Nanobody design review: the Clostridium FeoA domain protein

The binder covers a patch of the Clostridium FeoA domain protein where a β-strand runs beside helices. The strand offers backbone hydrogen bonds, and the surface around it mixes hydrophobic side chains with polar and charged ones.

Target sequence: MECRGFGRRKRGNRGNRFKGMPLNLATRGTRVRIECIMGNENIVIRLKEMGLINGKIISIAKNDVGSLILGLDDSRIILARGMASKILVSEI

Starting nanobody (VHH), 126 residues: DVQLVESGGGLVQAGGSLRVSCAASGRTSSVRTAGWFRQAPGKEREFVAAINLSGDRTYYADSVKGRFTISRDSAKNTVYLQMNSLKPEDTAVYYCAAIKAAVIEAPDMRDYADYWGQGTQVTVSS

The two are predicted to dock like this:
């Protein structure tokens, strides 16, 4: 999974396509889109197995001091904060 | 609307093996994770093992890794905990839990369990 640009600079600076925030910082009660997943191949595979892939829209049901609870389609995912920090999202 | 019934507990000598089972009934299609917890007298209920029902990924407490194996039989809606190399400190009431969420890691699963069984006693003698 790639969070890096491939050196594509259309206007002297790369656009804001890499802008986003770590999922573990997302506000409870909001919806976010997964922009990219940082980390090694093992992290990416584990997250993809659960349906956490680029472009997916998820909701934030709980985000406090413990694990995050995410809404994905009609199901929920409990995700440790360390893994959530590997996922960059944008608010919708 | 989900009922969990544990069975298979009993008395076993240290170093022995025992398998406990958790049969689920009711509206089980919403359950995404099943697990085992245990509670010794005077202690809080603690995590033992869990399994994600979608991909069979398993998680274990450090104290049981290499000795216990969680598995399931989807046709019977049953989850098993095979306990090998049992020690007196494994003595506890073992509880089955069901969670309506997929769990990627296991750190605080107790707080998210939606359904609990009534427990089955496991006693390991010296």

Every structure and binding outcome here is computed, not measured. Numbering is sequential along each chain, with no antibody scheme applied.

At the start, the binder's CDR3 pairs with the target strand, A102 and I104 making backbone hydrogen bonds along target R76 and I78. Binder E105 forms a salt bridge with target R46, binder D108 and Y112 hydrogen-bond to target S67, and R57 in CDR2 forms a salt bridge with target E49. Each variant is made from, and compared with, the best design so far, called the parent.

1. If V103→L/D108→N is introduced into the binder, binding is predicted to weaken. In the parent's CDR3, V103 rests on target I78, and D108 hydrogen-bonds to the side chain and backbone of target S67. Leucine adds bulk and asparagine removes a charge, but the variant cannot be placed reliably on the target, so the cause stays open. The parent is kept.

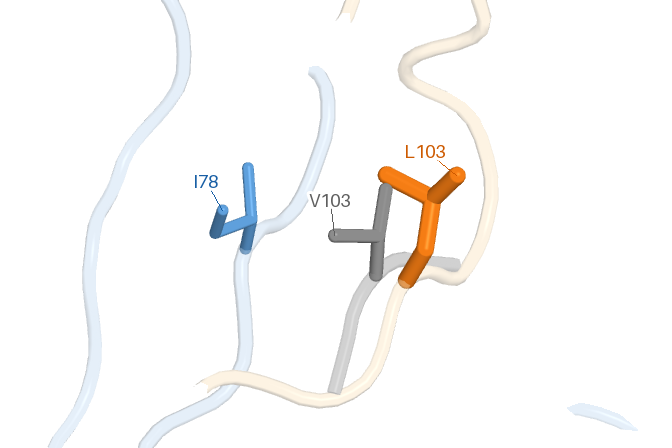
V103→L beside target I78, with the old side chain in gray, the new one in orange and the target in blue. Dashes in these pictures mark polar contacts in a single prediction; the text goes by what most predictions agree on, which may be fewer bonds.

2. The predicted effect of I99→V on binding is detrimental. This CDR3 residue only grazes target I78, yet removing one methyl group leaves the binding mode uncertain. So marginal a contact does not explain the loss, and the starting design remains the parent.

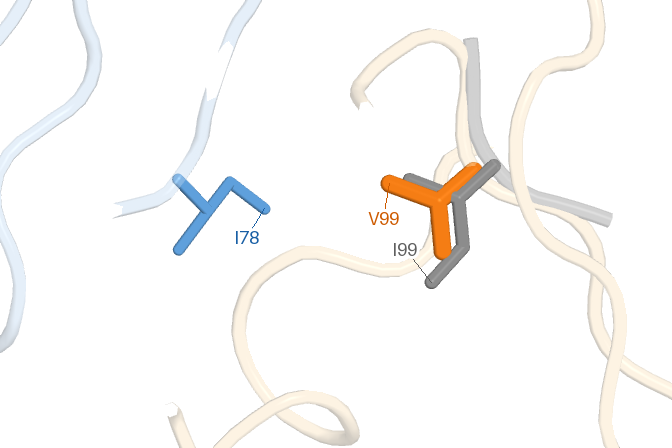
I99→V with target I78.

3. Here is the call for R32→K/D56→G/A102→L/E105→D: predicted binding is up. L102 keeps the backbone bonds to target R76 and I78 and adds side-chain packing against target M50. D105 gives up the salt bridge to target R46 and lies against target A80 and M83, while binder I104 loses its contact with M83. Neither K32 in CDR1 nor G56 in CDR2 makes a lasting contact. Covering methionine with leucine is a plausible source of the gain, though no substitution is isolated. All four carry forward.

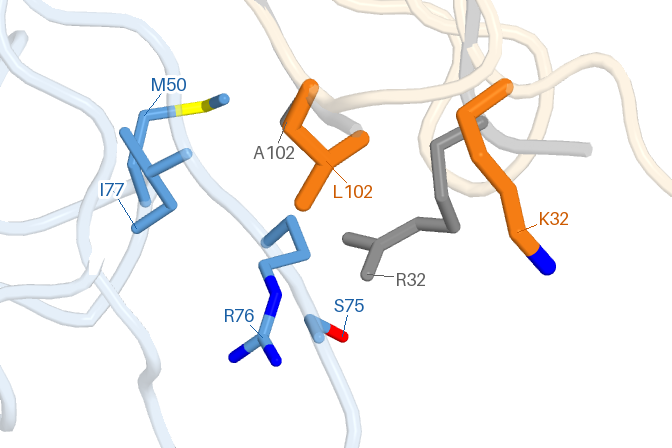
A102→L and R32→K with target M50, S75, R76 and I77.

4. Against the target, the N52→G/R57→H/Y59→N/V103→P variant is predicted to perform far worse than the parent. No dependable complex emerges. In the parent's CDR2, R57 pairs with target E49, while N52 and Y59 brush target M50. Histidine is a poor substitute in a salt bridge, and proline at 103 could distort the backbone between two strand-pairing residues. Either might contribute, and the set is dropped.

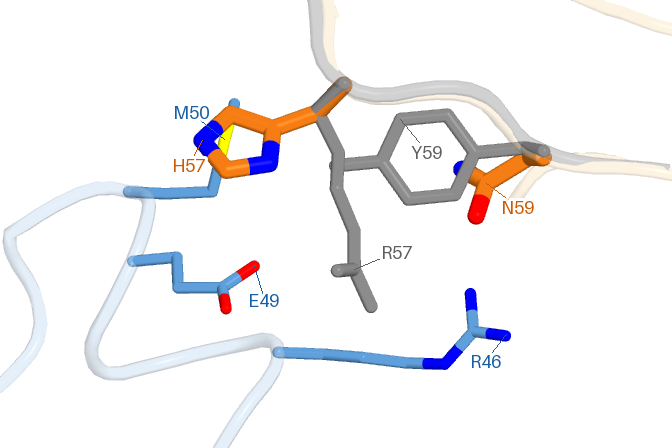
R57→H and Y59→N with target R46, E49 and M50, the variant laid onto the parent's pose.

5. In this model, I104→V appears to leave the binder better at binding the target. Isoleucine contacts target L47, M50, I77 and L79. Valine retains only M50 and L79, but keeps the backbone bond to target I78 and adds one to target A80. The smaller side chain may let the loop settle more closely along the strand while still suiting its hydrophobic surroundings. V104 carries forward.

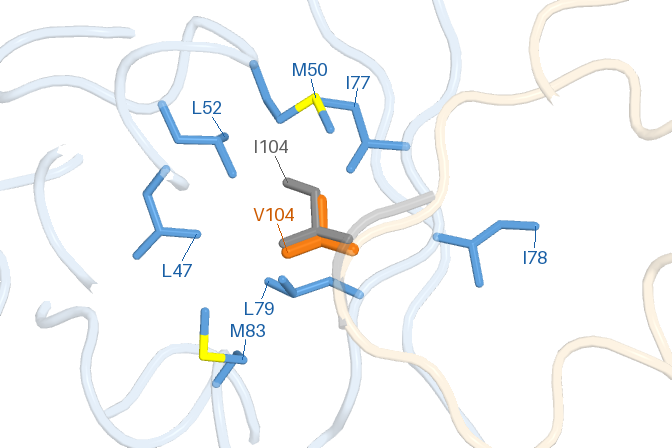
I104→V among target L47, M50, I77, I78, L79 and M83.

6. In silico, N52→D/R57→Y/I99→P/D108→Y should sharply lower affinity for the target. The variant has no trustworthy placement, so any explanation rests on the parent. Tyrosine cannot reproduce the salt bridge from binder R57 to target E49, and D52 puts a charge where asparagine lies against target M50. Proline also constrains the base of CDR3, and a bulky ring replaces the aspartate bonded to target S67. None is retained.

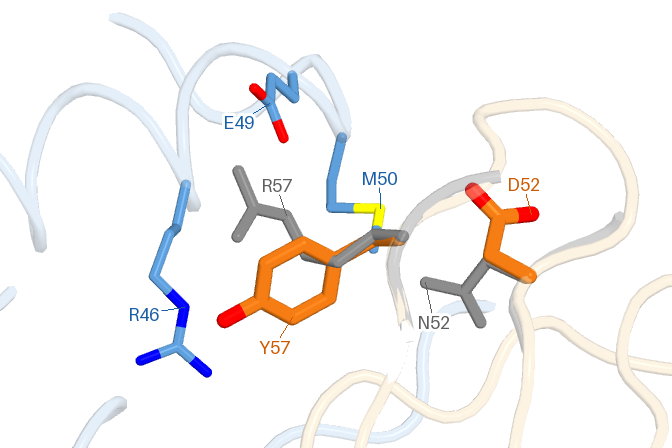
R57→Y and N52→D with target R46, E49 and M50, the variant laid onto the parent's pose.

7. If I99→V/D108→L is introduced, binding is predicted to improve greatly. Binder position 108 trades its hydrogen bonds to target S67 for hydrophobic contact with target L79 and A80, while position 99 still only grazes target I78. The hydrogen bond to the backbone of target A80 passes from binder V104 to D105, and V104 gains contact with target L47. Binder R57 moves off the like-charged target R46 and against target E49. Since I99→V alone is unfavorable in an earlier parent, leucine is the likelier cause, although it is not tested alone. Both carry forward.

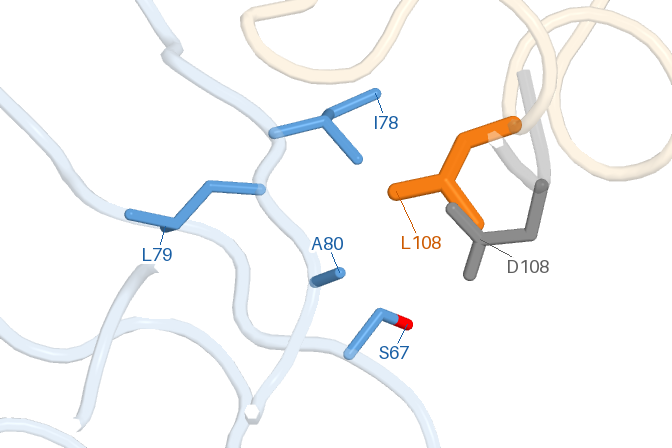
D108→L with target S67, I78, L79 and A80, the earlier binder laid onto the variant's pose.

8. The computed effect of V103→I/P107→E on binding is roughly neutral. I103 rests on target I78 as valine does, and CDR3 position 107 has no persistent contact as either residue. Binder L108 picks up target S67, and binder R57 shifts its packing from target E49 to R46, with no evident net benefit. The parent stays.

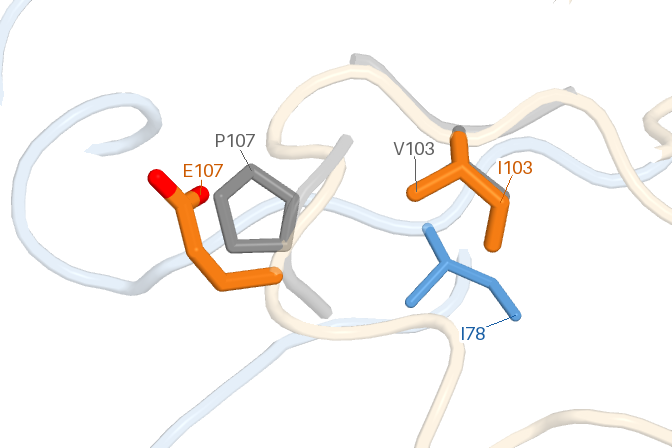
V103→I and P107→E with target I78.

9. The call for N52→K/R57→S is that predicted binding goes up. Where N52 only brushes target M50, K52 lies against it and hydrogen-bonds to the backbone of target E49. S57 loses arginine's salt bridge and scarcely reaches that glutamate. Lysine seems suited to this spot, offering a hydrocarbon stem to methionine and an amine to a backbone carbonyl, but the two substitutions are not separated. Both enter the parent.

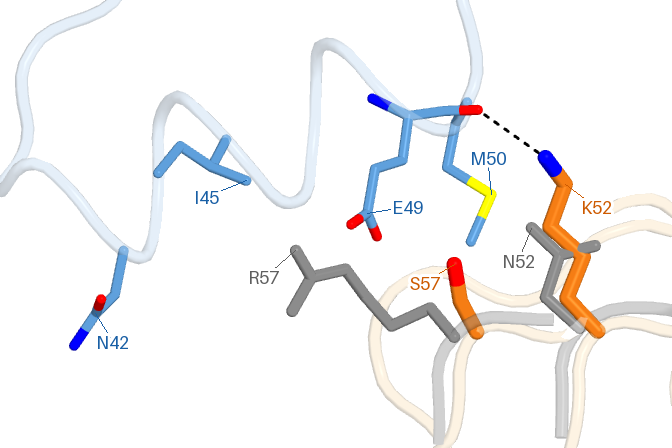
R57→S and N52→K with target N42, I45, E49 and M50.

10. The Y59→D/A101→Y/V104→F/Y112→F variant is expected to perform far worse than the parent. It yields no reliable complex, and all four positions hold contacts in the parent. Y59 lies against target R46 and hydrogen-bonds to target E49, which aspartate could repel. A101 sits against target R76 and I78, and V104 among target R46, L47, M50, L79 and M83, so aromatic rings may crowd both sites. F112 lacks the hydroxyl for bonding to target S67. The parent is unchanged.

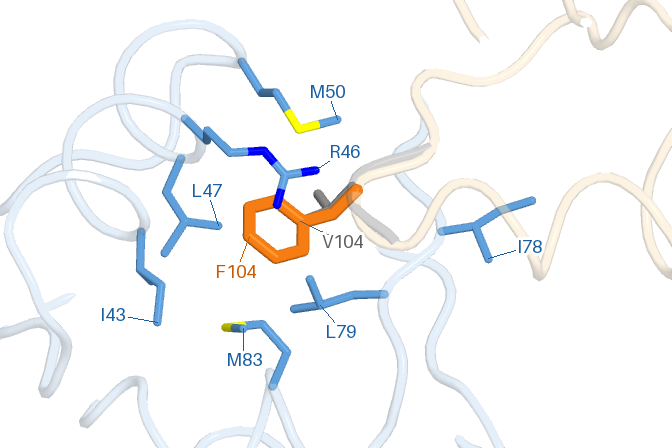
V104→F among target I43, R46, L47, M50, L79 and M83.

11. In this model, T58→S/V103→I appears to leave binding no better or worse. Position 58 in CDR2 makes no stable contact before or after. I103 rests more fully on target I78, where valine now only skims target M50 and I78, but the added contact brings no clear advantage. Neither substitution is kept.

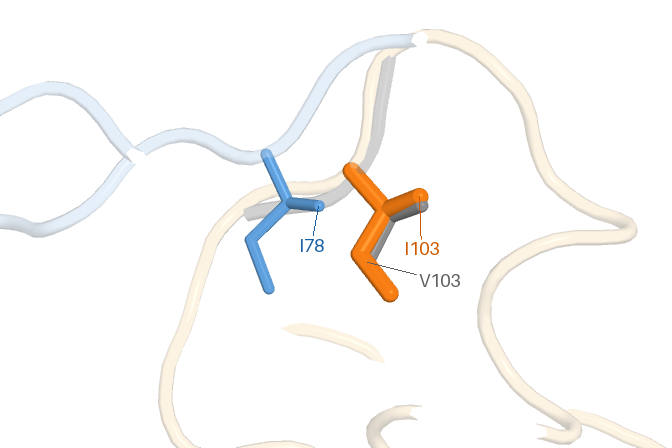
V103→I beside target I78.

12. In silico, Y59→F/L102→F/V103→L/D105→E should lower affinity. F59 loses the hydrogen bond to target E49 and the packing against target R46, leaving a faint contact with target M50. F102 preserves the strand pairing and its contact with M50 but exchanges target I77 for S75. L103 meets target I78, E105 adds target L79 and M83, and binder L108 shifts from target A80 to I78. The missing tyrosine hydroxyl is one plausible cost among several changes. The parent stands.

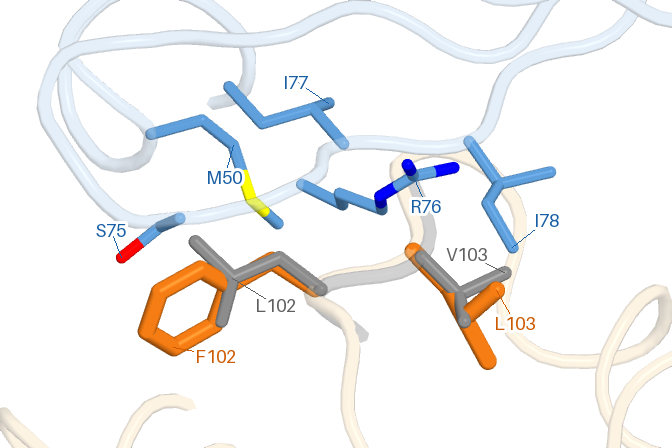
L102→F and V103→L with target M50, S75, R76, I77 and I78.

13. With L53→W/D114→E introduced into the binder, binding is predicted to weaken. Neither position 53 in CDR2 nor position 114 in CDR3 engages the target consistently, in parent or variant. The contacts do not account for this result, and both substitutions are discarded.

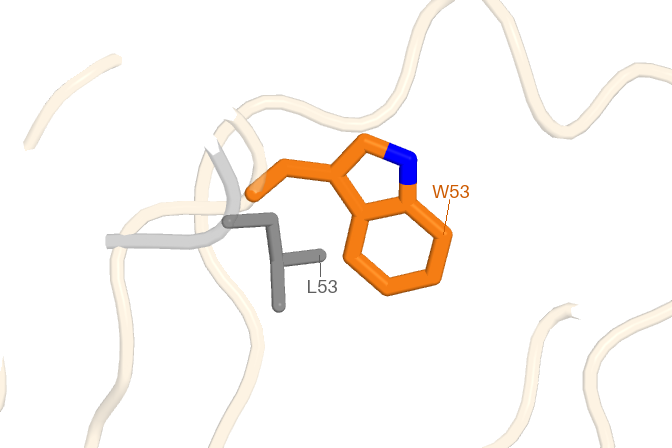
L53→W, with no target residue near enough to draw.

14. The modelled effect of K52→G/D105→Q/L108→F/Y112→L on binding is strongly detrimental. The variant's position on the target is unresolved. Glycine removes the side chain that reaches target E49 and M50, and leucine cannot supply the tyrosine hydroxyl or ring with which Y112 engages target S67, I69 and I78. Larger residues at 105 and 108 may also disturb the fit around target L79 and A80. The loss cannot be assigned to any one of them, and the parent is retained.

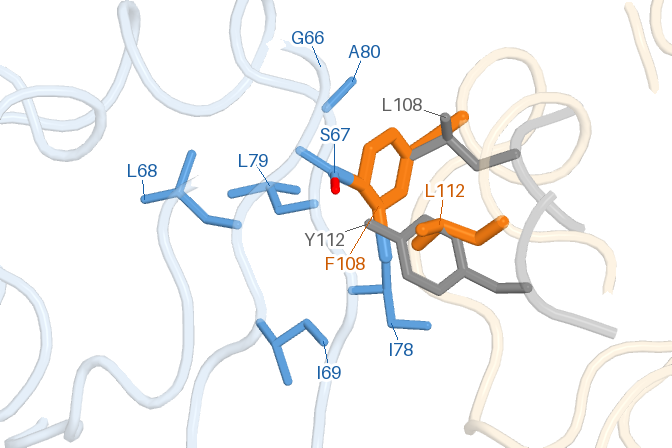
Y112→L and L108→F with target S67, I69, I78, L79 and A80.

15. For K52→R/V103→I/L108→D/D111→K, the call is that predicted binding is far down. No convincing complex is obtained. D108 returns a charge to the position that covers target L79 and A80, a suspect consistent with variant 7. V103→I is tolerated in other variants and D111 has no regular target partner. Still, the charge reversal at 111 could matter, as could arginine's bulkier tip near target E49 and M50. Nothing carries forward.

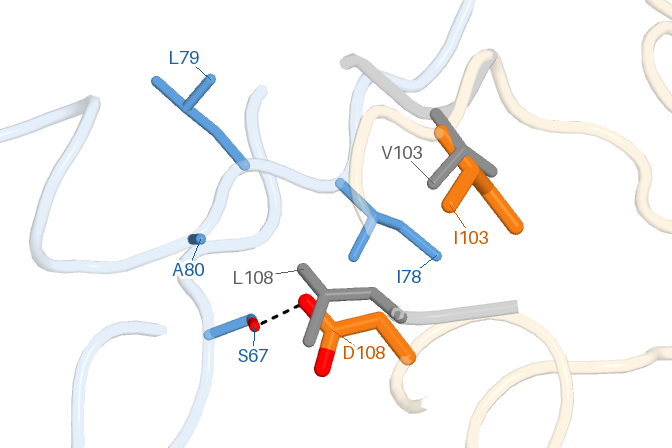
L108→D and V103→I with target S67, I78, L79 and A80.

16. In this model, L102→F/V104→E appears to leave the binder far worse at binding the target. F102 keeps leucine's contacts and adds target S75. E104 gains a salt bridge to target R46 and a hydrogen bond to the backbone of target A80, but loses target L47. Meanwhile, binder D105 lets go of target A80, and binder L108 of target L79. The new polar bonds may not repay the cost of placing a carboxylate among hydrophobic side chains and unsettling its neighbors, though F102 may share responsibility. The parent stays.

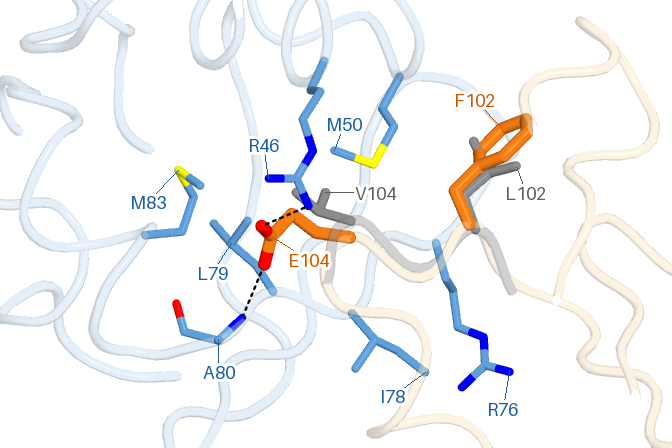
V104→E and L102→F with target R46, M50, R76, I78, L79, A80 and M83.

17. In silico, L102→K/V104→F should lower affinity substantially. K102 still contacts target M50 and I77, the strand pairing survives, and F104 keeps valine's partners while adding a backbone hydrogen bond to target R46. Lost contacts therefore offer no explanation. The ring may be too large for its pocket, or lysine's charge may be costly against a hydrophobic surface. Neither is adopted.

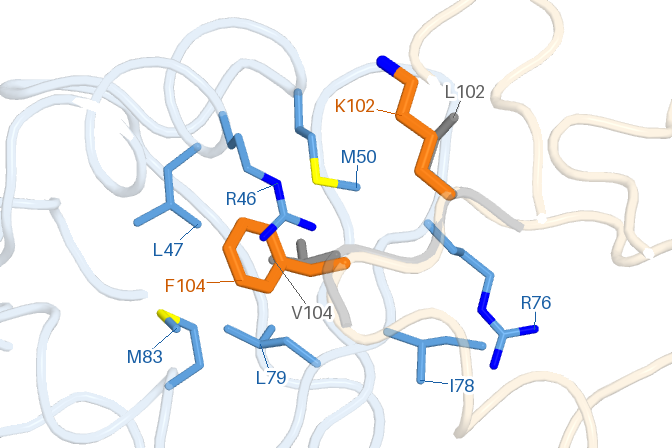
V104→F and L102→K with target R46, L47, M50, R76, I78, L79 and M83.

The best design overall is variant 9, which carries R32→K/N52→K/D56→G/R57→S/I99→V/A102→L/I104→V/E105→D/D108→L relative to the start. It is predicted to bind far better than the starting nanobody, and its interface is modelled with confidence.

Final sequence: DVQLVESGGGLVQAGGSLRVSCAASGRTSSVKTAGWFRQAPGKEREFVAAIKLSGGSTYYADSVKGRFTISRDSAKNTVYLQMNSLKPEDTAVYYCAAVKALVVDAPLMRDYADYWGQGTQVTVSS

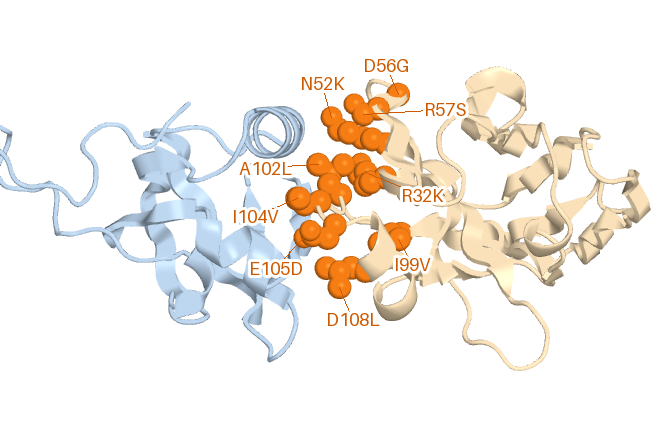
The whole final complex, with the target in pale blue, the binder in pale orange and side chains that differ from the start as orange spheres.

The predictions favor a CDR3 that pairs its backbone with target R76 and I78 through positions 102 and 104, and covers the adjoining hydrophobic surface with modest aliphatic side chains. Valine at 104 has the most direct support, sitting among target R46, L47, M50, L79 and M83. Evidence from combined substitutions favors leucine at 102 against target M50 and I77, and leucine at 108 against target L79 and A80. Binder A101 provides a compact contact with target R76 and I78, while position 103 accepts valine or isoleucine.

Around this core, the favored design uses side chains that both pack and hydrogen-bond: K52 at target E49 and M50, Y59 at target R46 and E49, D105 at target A80, and Y112 at target S67, I69 and I78. Salt bridges appear dispensable, since both starting ones disappear in variants with better predicted binding.

The predictions argue against an aromatic ring or a charge at binder positions 102, 104 and 108, proline at 99 or 103, and replacing the tyrosines at 59 and 112, although all these cautions come from variants with several substitutions. Added contacts alone are a poor guide to predicted binding, and positions that make no contact are not automatically safe to change.